# Designing a minibinder against YmgB/AriR

A tryptophan on one of the target's helices marks this site, with a phenylalanine and several leucines nearby and charged residues around them. The target is the bacterial biofilm development protein YmgB/AriR, and the binder is a helical miniprotein of 94 residues.

Target sequence: MTAYYETNPDSHFYAYMQDKSVEQSLSTDEKTERKMEAINTLAIWGLENMEFTPDEQNYLIYAFINDLDSDVVLNKLLENRESQ

Starting binder: SRIKVILRVLEVLGFFLSSGLVEIKDKDKRKAAKKAVKKAKKIIKKIEKLAKDDNAEEAAKAVEKLLENLKKNGFEKQFEYDIDKLMDALEAAQ

Here is the predicted structure of the unmutated complex.
């Protein structure tokens, strides 16, 4: 289920967001709170000229909700930026 | 609660510090910034431990060191809101 972030099948990150083994068993309230924290962070960064594409933002929200390793996330973001 | 606010802010900082490195195109500068991020993450863990031990005064001192790290490495504005929230929560506990 992707109610907390948009999944684009053509996104570089699509396959990384299909791995159910990493998805956290969090309450609806906890997922909503994490989503809002990630959105707020990305919005503040946009004001400071640190812009992420919609696909990158969706992946970052997914990754933060599911507590993925931030070094792994960085490498995936870099892969995407290098393929562009 | 104050401790919940503190822990949530620290989790945001700990996760998102690395993601900002993607904006640094120069590989040498990004490598240096990554070292600063590792240092910042260690300070974040120290703040977490001090806050859990109800040592708000020492936790606030460690937040000041974290802020110095962020200023030095150009992340101050990106996390200013989070630092303010953290200090407000720690100040109320003193």
């Amino acid at each position: 289920m992707t109610a907390y972030y948009e999944t684009n099948p053509d996104s570089h990150f699509y396959a990384y967001m299909q791995d159910k083994s990493v998805e956290q068993s969090l309450s609806t309230d906890e997922k909503t709170e994490r989503k809002m924290e990630a959105i707020n962070t990305l919005a503040i960064w946009g004001l400071e000229n640190m812009e992420f594409t919609p696909d990158e933002q969706n992946y970052l929200i997914y990754a933060f909700i599911n507590d993925l390793d931030s070094d792994v996330v960085l490498n995936k973001l870099l892969e995407n930026r290098e393929s562009q | 609660s104050r401790i919940k606010v503190i822990l949530r802010v620290l989790e945001v900082l700990g996760f998102f510090l690395s993601s900002g490195l993607v904006e640094i195109k120069d590989k040498d500068k990004r490598k240096a910034a990554k070292k600063a991020v590792k240092k910042a993450k260690k300070i974040i863990k120290k703040i977490e431990k001090l806050a859990k031990d109800d040592n708000a005064e020492e936790a606030a001192k460690a937040v000041e060191k974290l802020l110095e790290n962020l200023k030095k490495n150009g992340f101050e504005k990106q996390f200013e809101y989070d630092i303010d929230k953290l200090m407000d929560a720690l100040e109320a506990a003193q």

Every structure and outcome here is computed, so each verdict reflects a modelled interface rather than an experiment. Each variant mutates the running best, initially the starting binder, and is compared with it.

## 1. What does Gln78→Trp do in helix 4?

Computed binding drops steeply. The binder's glutamine rests against the target's Trp45 and Met50, whereas the variant cannot be placed reliably. A bulky ring may not fit there.

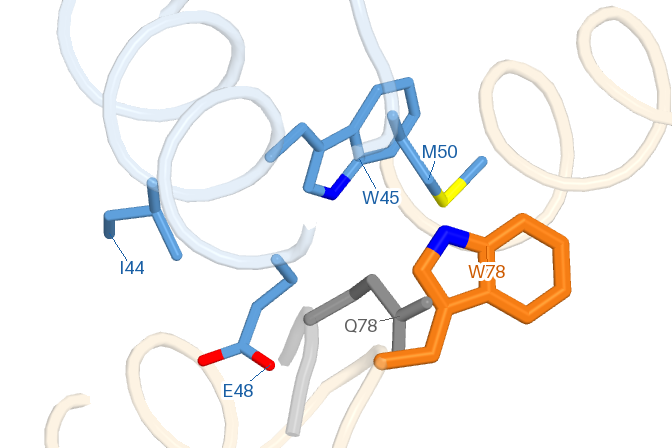
Gln78→Trp overlaid on the earlier pose near target Trp45 and Met50, with the old side chain gray, the new one orange and target residues blue. Throughout, dashed lines are the polar contacts of just the one model drawn; the discussion ignores those that don't recur across predictions.

## 2. How does Glu11→Arg fare in helix 1?

It ranks higher and becomes the running best. Glutamate pairs with the target's Arg34 but sits near its negative Asp67. Arginine forms a salt bridge with Asp67 and hydrogen-bonds to the backbone of target Phe64, which apparently outweighs the like charge of Arg34.

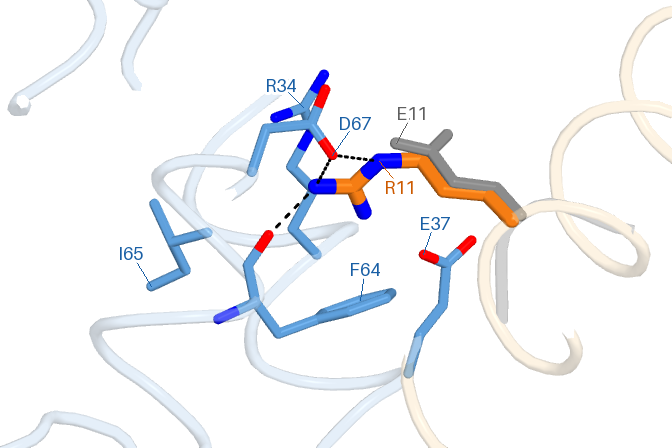
Glu11→Arg with target Arg34, Phe64 and Asp67.

## 3. What follows from Phe16→Arg?

The variant ranks far lower. This helix 1 phenylalanine lies against the target's Ala38, Thr41, Leu42, Trp45 and Phe64. Arginine keeps only Thr41 and Trp45, and its new salt bridge to target Glu48 seems poor compensation for the lost hydrophobic packing.

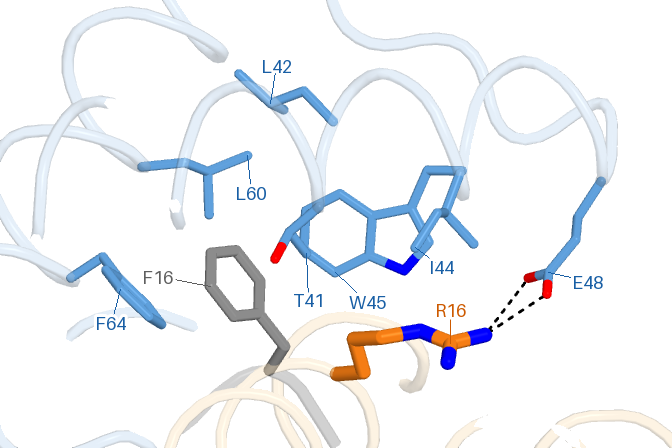
Phe16→Arg with target Thr41, Trp45, Glu48 and Phe64.

## 4. And Val12→Gln, also in helix 1?

Computed binding goes down. Glutamine keeps valine's contact with target Phe64 and adds a hydrogen bond to target Thr41, but binder Phe16 loses target Leu42. A longer, polar side chain may disturb the neighbouring packing.

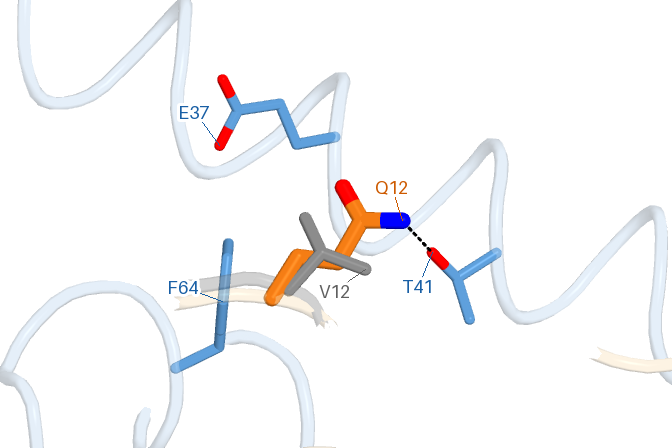
Val12→Gln with target Glu37, Thr41 and Phe64.

## 5. What comes of Arg8→Tyr + Arg30→Trp?

The pair ranks much lower. In the running best, Arg8 in helix 1 forms a salt bridge with target Glu33, and Arg30 in helix 2 touches target Leu78. The variant has no dependable pose, and either mutation could be responsible.

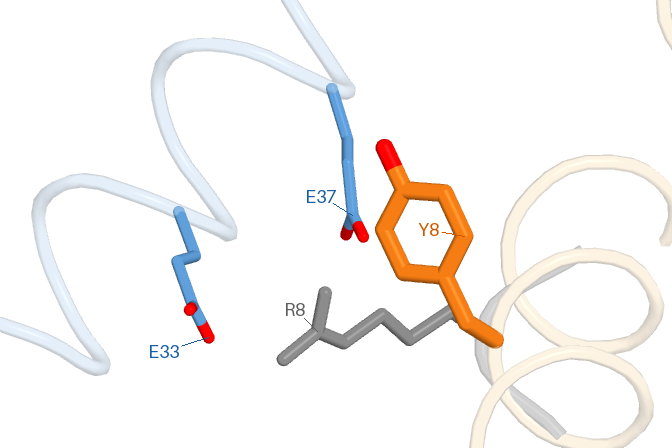
Arg8→Tyr overlaid on the earlier pose beside target Glu33 and Glu37.

## 6. How does Phe15→Met compare?

Computed binding falls sharply. From helix 1, phenylalanine reaches the target's Leu60, Ala63, Phe64, Ser70 and Val73. Methionine keeps all but Leu60, and binder Ser18 loses its hydrogen bond to target Asp71. A flexible chain probably fills this pocket less well than a flat ring.

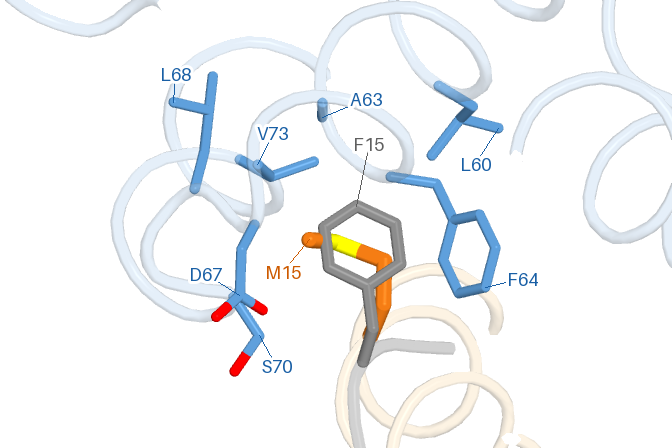
Phe15→Met with target Leu60, Ala63, Phe64 and Val73.

## 7. What happens with Val12→Pro + Arg30→Ile?

This variant ranks far lower. Proline still touches target Phe64, but isoleucine gives up arginine's contact with target Leu78, and several contacts elsewhere disappear. Proline may distort helix 1, though the two effects cannot be separated.

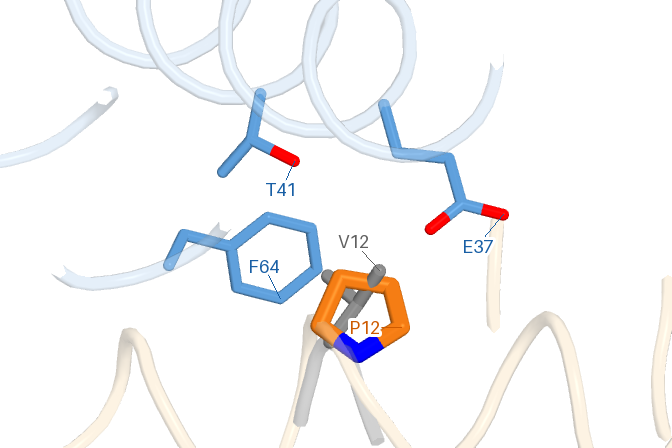
Val12→Pro with target Glu37, Thr41 and Phe64.

## 8. Where does Arg11→Lys + Phe79→Tyr rank?

It ranks lower. Lysine keeps the salt bridge to target Asp67 but loses the hydrogen bond to the target's Phe64 backbone and the packing against its Arg34. In helix 4, tyrosine meets target Trp45 as phenylalanine does. The contacts point toward position 11 without proving it responsible.

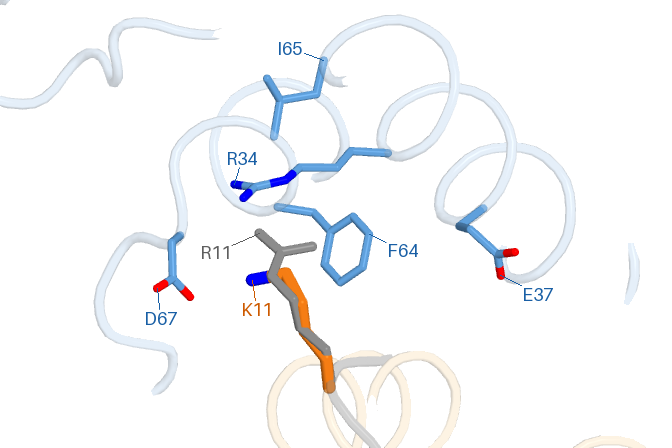
Arg11→Lys with target Arg34, Phe64 and Asp67.

## 9. What about Val12→Lys + Val22→Gln?

Computed binding declines. Like glutamine at position 12, lysine hydrogen-bonds to target Thr41 while binder Phe16 loses target Leu42. Gln22 in helix 1 keeps valine's target neighbours, Phe52, Leu77, Leu78 and Arg81, but brings a polar group into mostly oily surroundings. Either change could be costly.

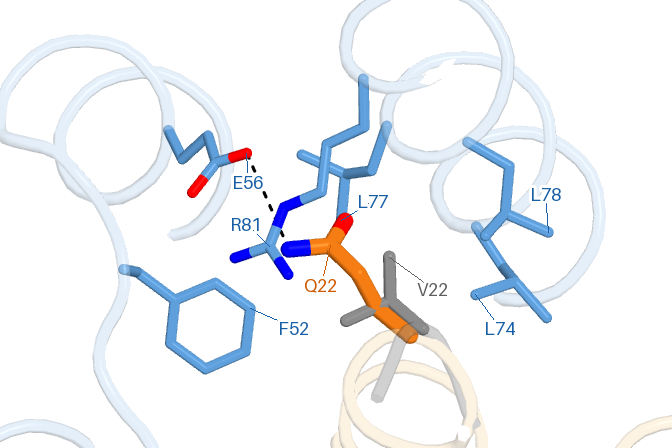
Val22→Gln with target Phe52, Leu77, Leu78 and Arg81.

## 10. How does Glu23→Lys + Gln78→Val turn out?

It ranks far lower, and no trustworthy pose emerges. The loop residue Glu23 pairs with target Arg81, which lysine could repel. Gln78 packs against target Trp45 and Met50, which a short, branched valine might not manage. Neither explanation is tested alone.

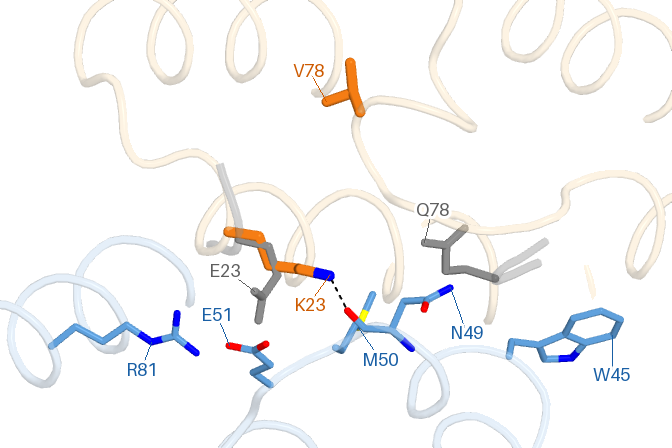
Glu23→Lys + Gln78→Val with target Trp45, Met50 and Arg81.

## 11. What does Phe15→Trp change?

Computed binding holds about level, so Phe15 stays. Tryptophan keeps phenylalanine's contacts, including target Leu60, and adds a hydrogen bond to the backbone of target Leu68. Set beside methionine, this suggests that the pocket prefers an aromatic ring and accepts a larger one.

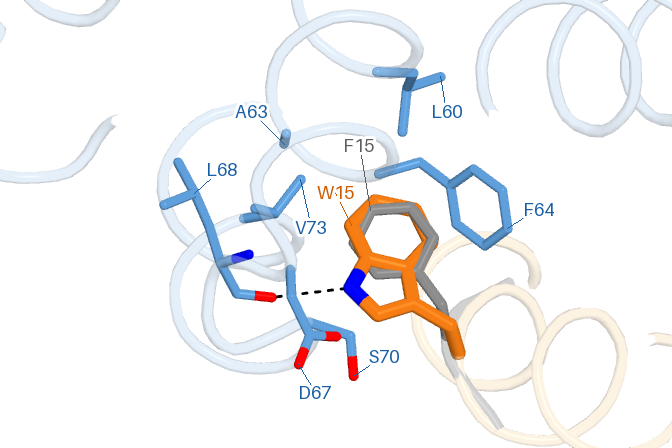
Phe15→Trp with target Leu60, Phe64, Leu68 and Val73.

## 12. What is the effect of Val22→Ile?

The rank is essentially unchanged, and Val22 stays. Isoleucine keeps valine's contacts and also reaches target Leu74. This patch seems to accommodate either branched hydrophobic residue.

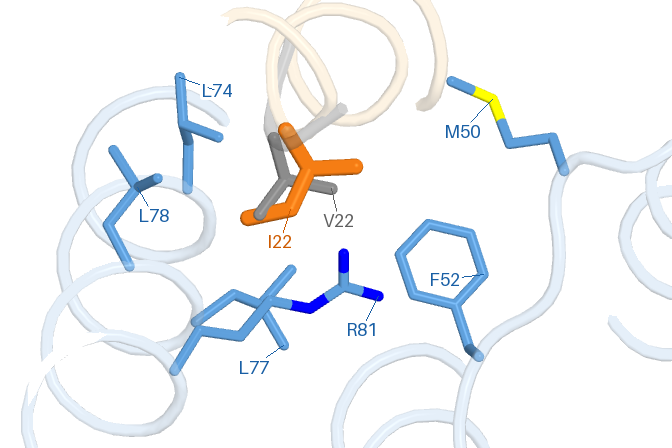
Val22→Ile with target Phe52, Leu74, Leu77 and Leu78.

## 13. How does Tyr81→Glu do in helix 4?

It ranks about the same and is not carried forward. Tyrosine leans on target Ile44, which glutamate only grazes, so that contact appears to contribute little. Hydrogen bonds from binder Ser18 and Gln78 also vanish without evident cost.

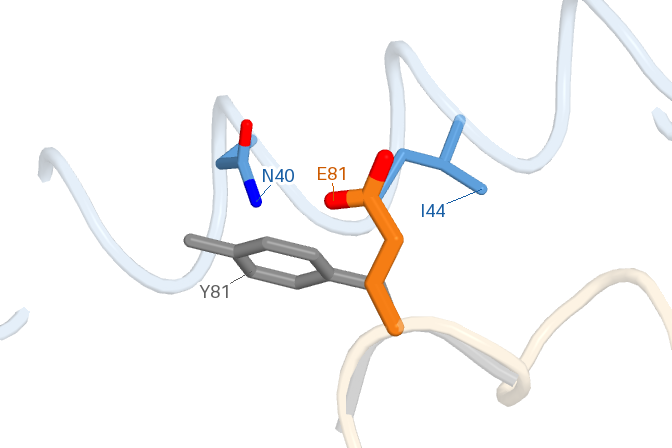
Tyr81→Glu with target Asn40 and Ile44.

## 14. What results from Arg11→Phe + Phe15→Leu?

Computed binding goes down a long way, and the pose becomes uncertain. Phenylalanine cannot supply Arg11's salt bridge to target Asp67, and leucine removes the ring beside target Leu60 and Phe64. Both losses plausibly matter, in unknown proportions.

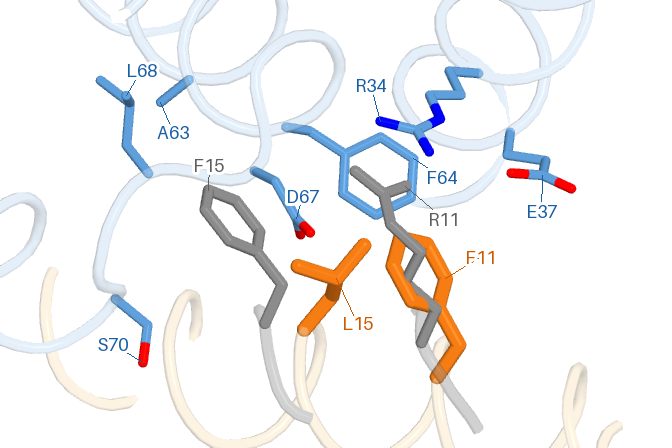
Arg11→Phe + Phe15→Leu overlaid on the earlier pose near target Arg34, Phe64 and Asp67.

## 15. Where does Gln78→Lys land?

It ranks higher and joins Arg11 in the running best. Like glutamine, lysine packs against target Trp45 and Met50 and keeps a backbone hydrogen bond with Trp45. Binder Glu23 even loses its salt bridge to target Arg81, so the contacts do not explain the gain.

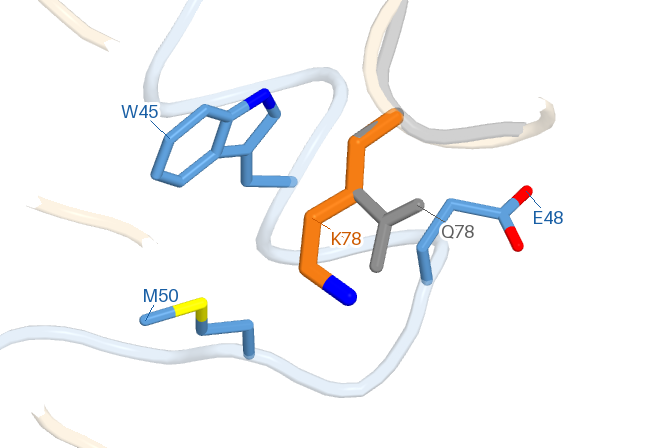
Gln78→Lys with target Trp45, Glu48 and Met50.

## 16. What does Lys4→Tyr + Ser19→Ile bring to helix 1?

Computed binding goes up, and both mutations are kept. Lys4 has no lasting target contact, while tyrosine hydrogen-bonds to target Glu33. Ser19 touches only target Trp45, while isoleucine also reaches the target's Phe52, Leu60, Val73 and Leu77. Binder Arg8 gains a salt bridge to target Glu30 too. Filling the hydrophobic hollow is a plausible cause, but neither mutation is isolated.

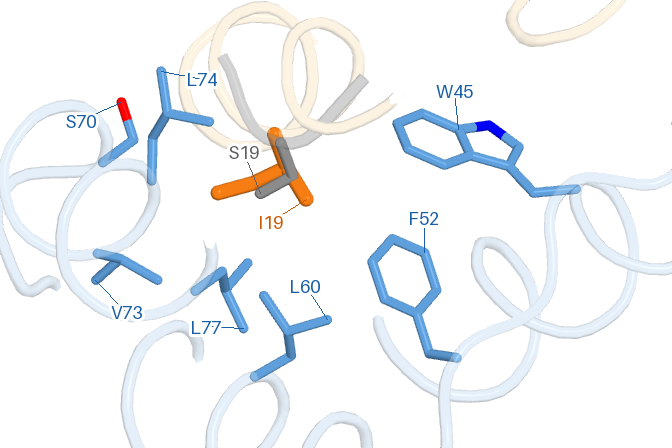
Ser19→Ile with target Trp45, Phe52, Leu60, Val73 and Leu77.

## The best design

The best design carries Lys4→Tyr + Glu11→Arg + Ser19→Ile + Gln78→Lys. It ranks far above the start, with a confidently predicted interface.

Final binder: SRIYVILRVLRVLGFFLSIGLVEIKDKDKRKAAKKAVKKAKKIIKKIEKLAKDDNAEEAAKAVEKLLENLKKNGFEKKFEYDIDKLMDALEAAQ

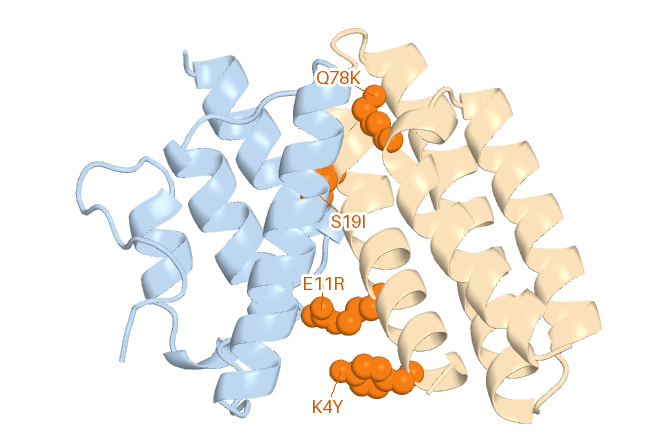
The final complex, with the target pale blue, the binder pale orange and side chains that differ from the start as orange spheres.

## What this target wants

The predictions favor a hydrophobic face on the binder's helix 1. Position 15 suits phenylalanine or tryptophan against target Leu60 and Phe64, and position 16 suits phenylalanine between target Trp45 and Phe64. Compact hydrophobic residues complete the face: valine at 12, valine or isoleucine at 22, and probably isoleucine at 19.

At the edge, the models favor arginine at binder position 11, facing target Asp67. The best design also sets Tyr4 and Arg8 against the target's glutamates, though neither is tested alone. In helix 4, lysine is preferred at 78, beside target Trp45 and Met50, while position 81 tolerates glutamate.

The predictions argue against methionine at 15, arginine at 16, tryptophan at 78, and long polar residues or probably proline at 12. On this surface, a new hydrogen bond or salt bridge is not expected to make up for weaker hydrophobic packing.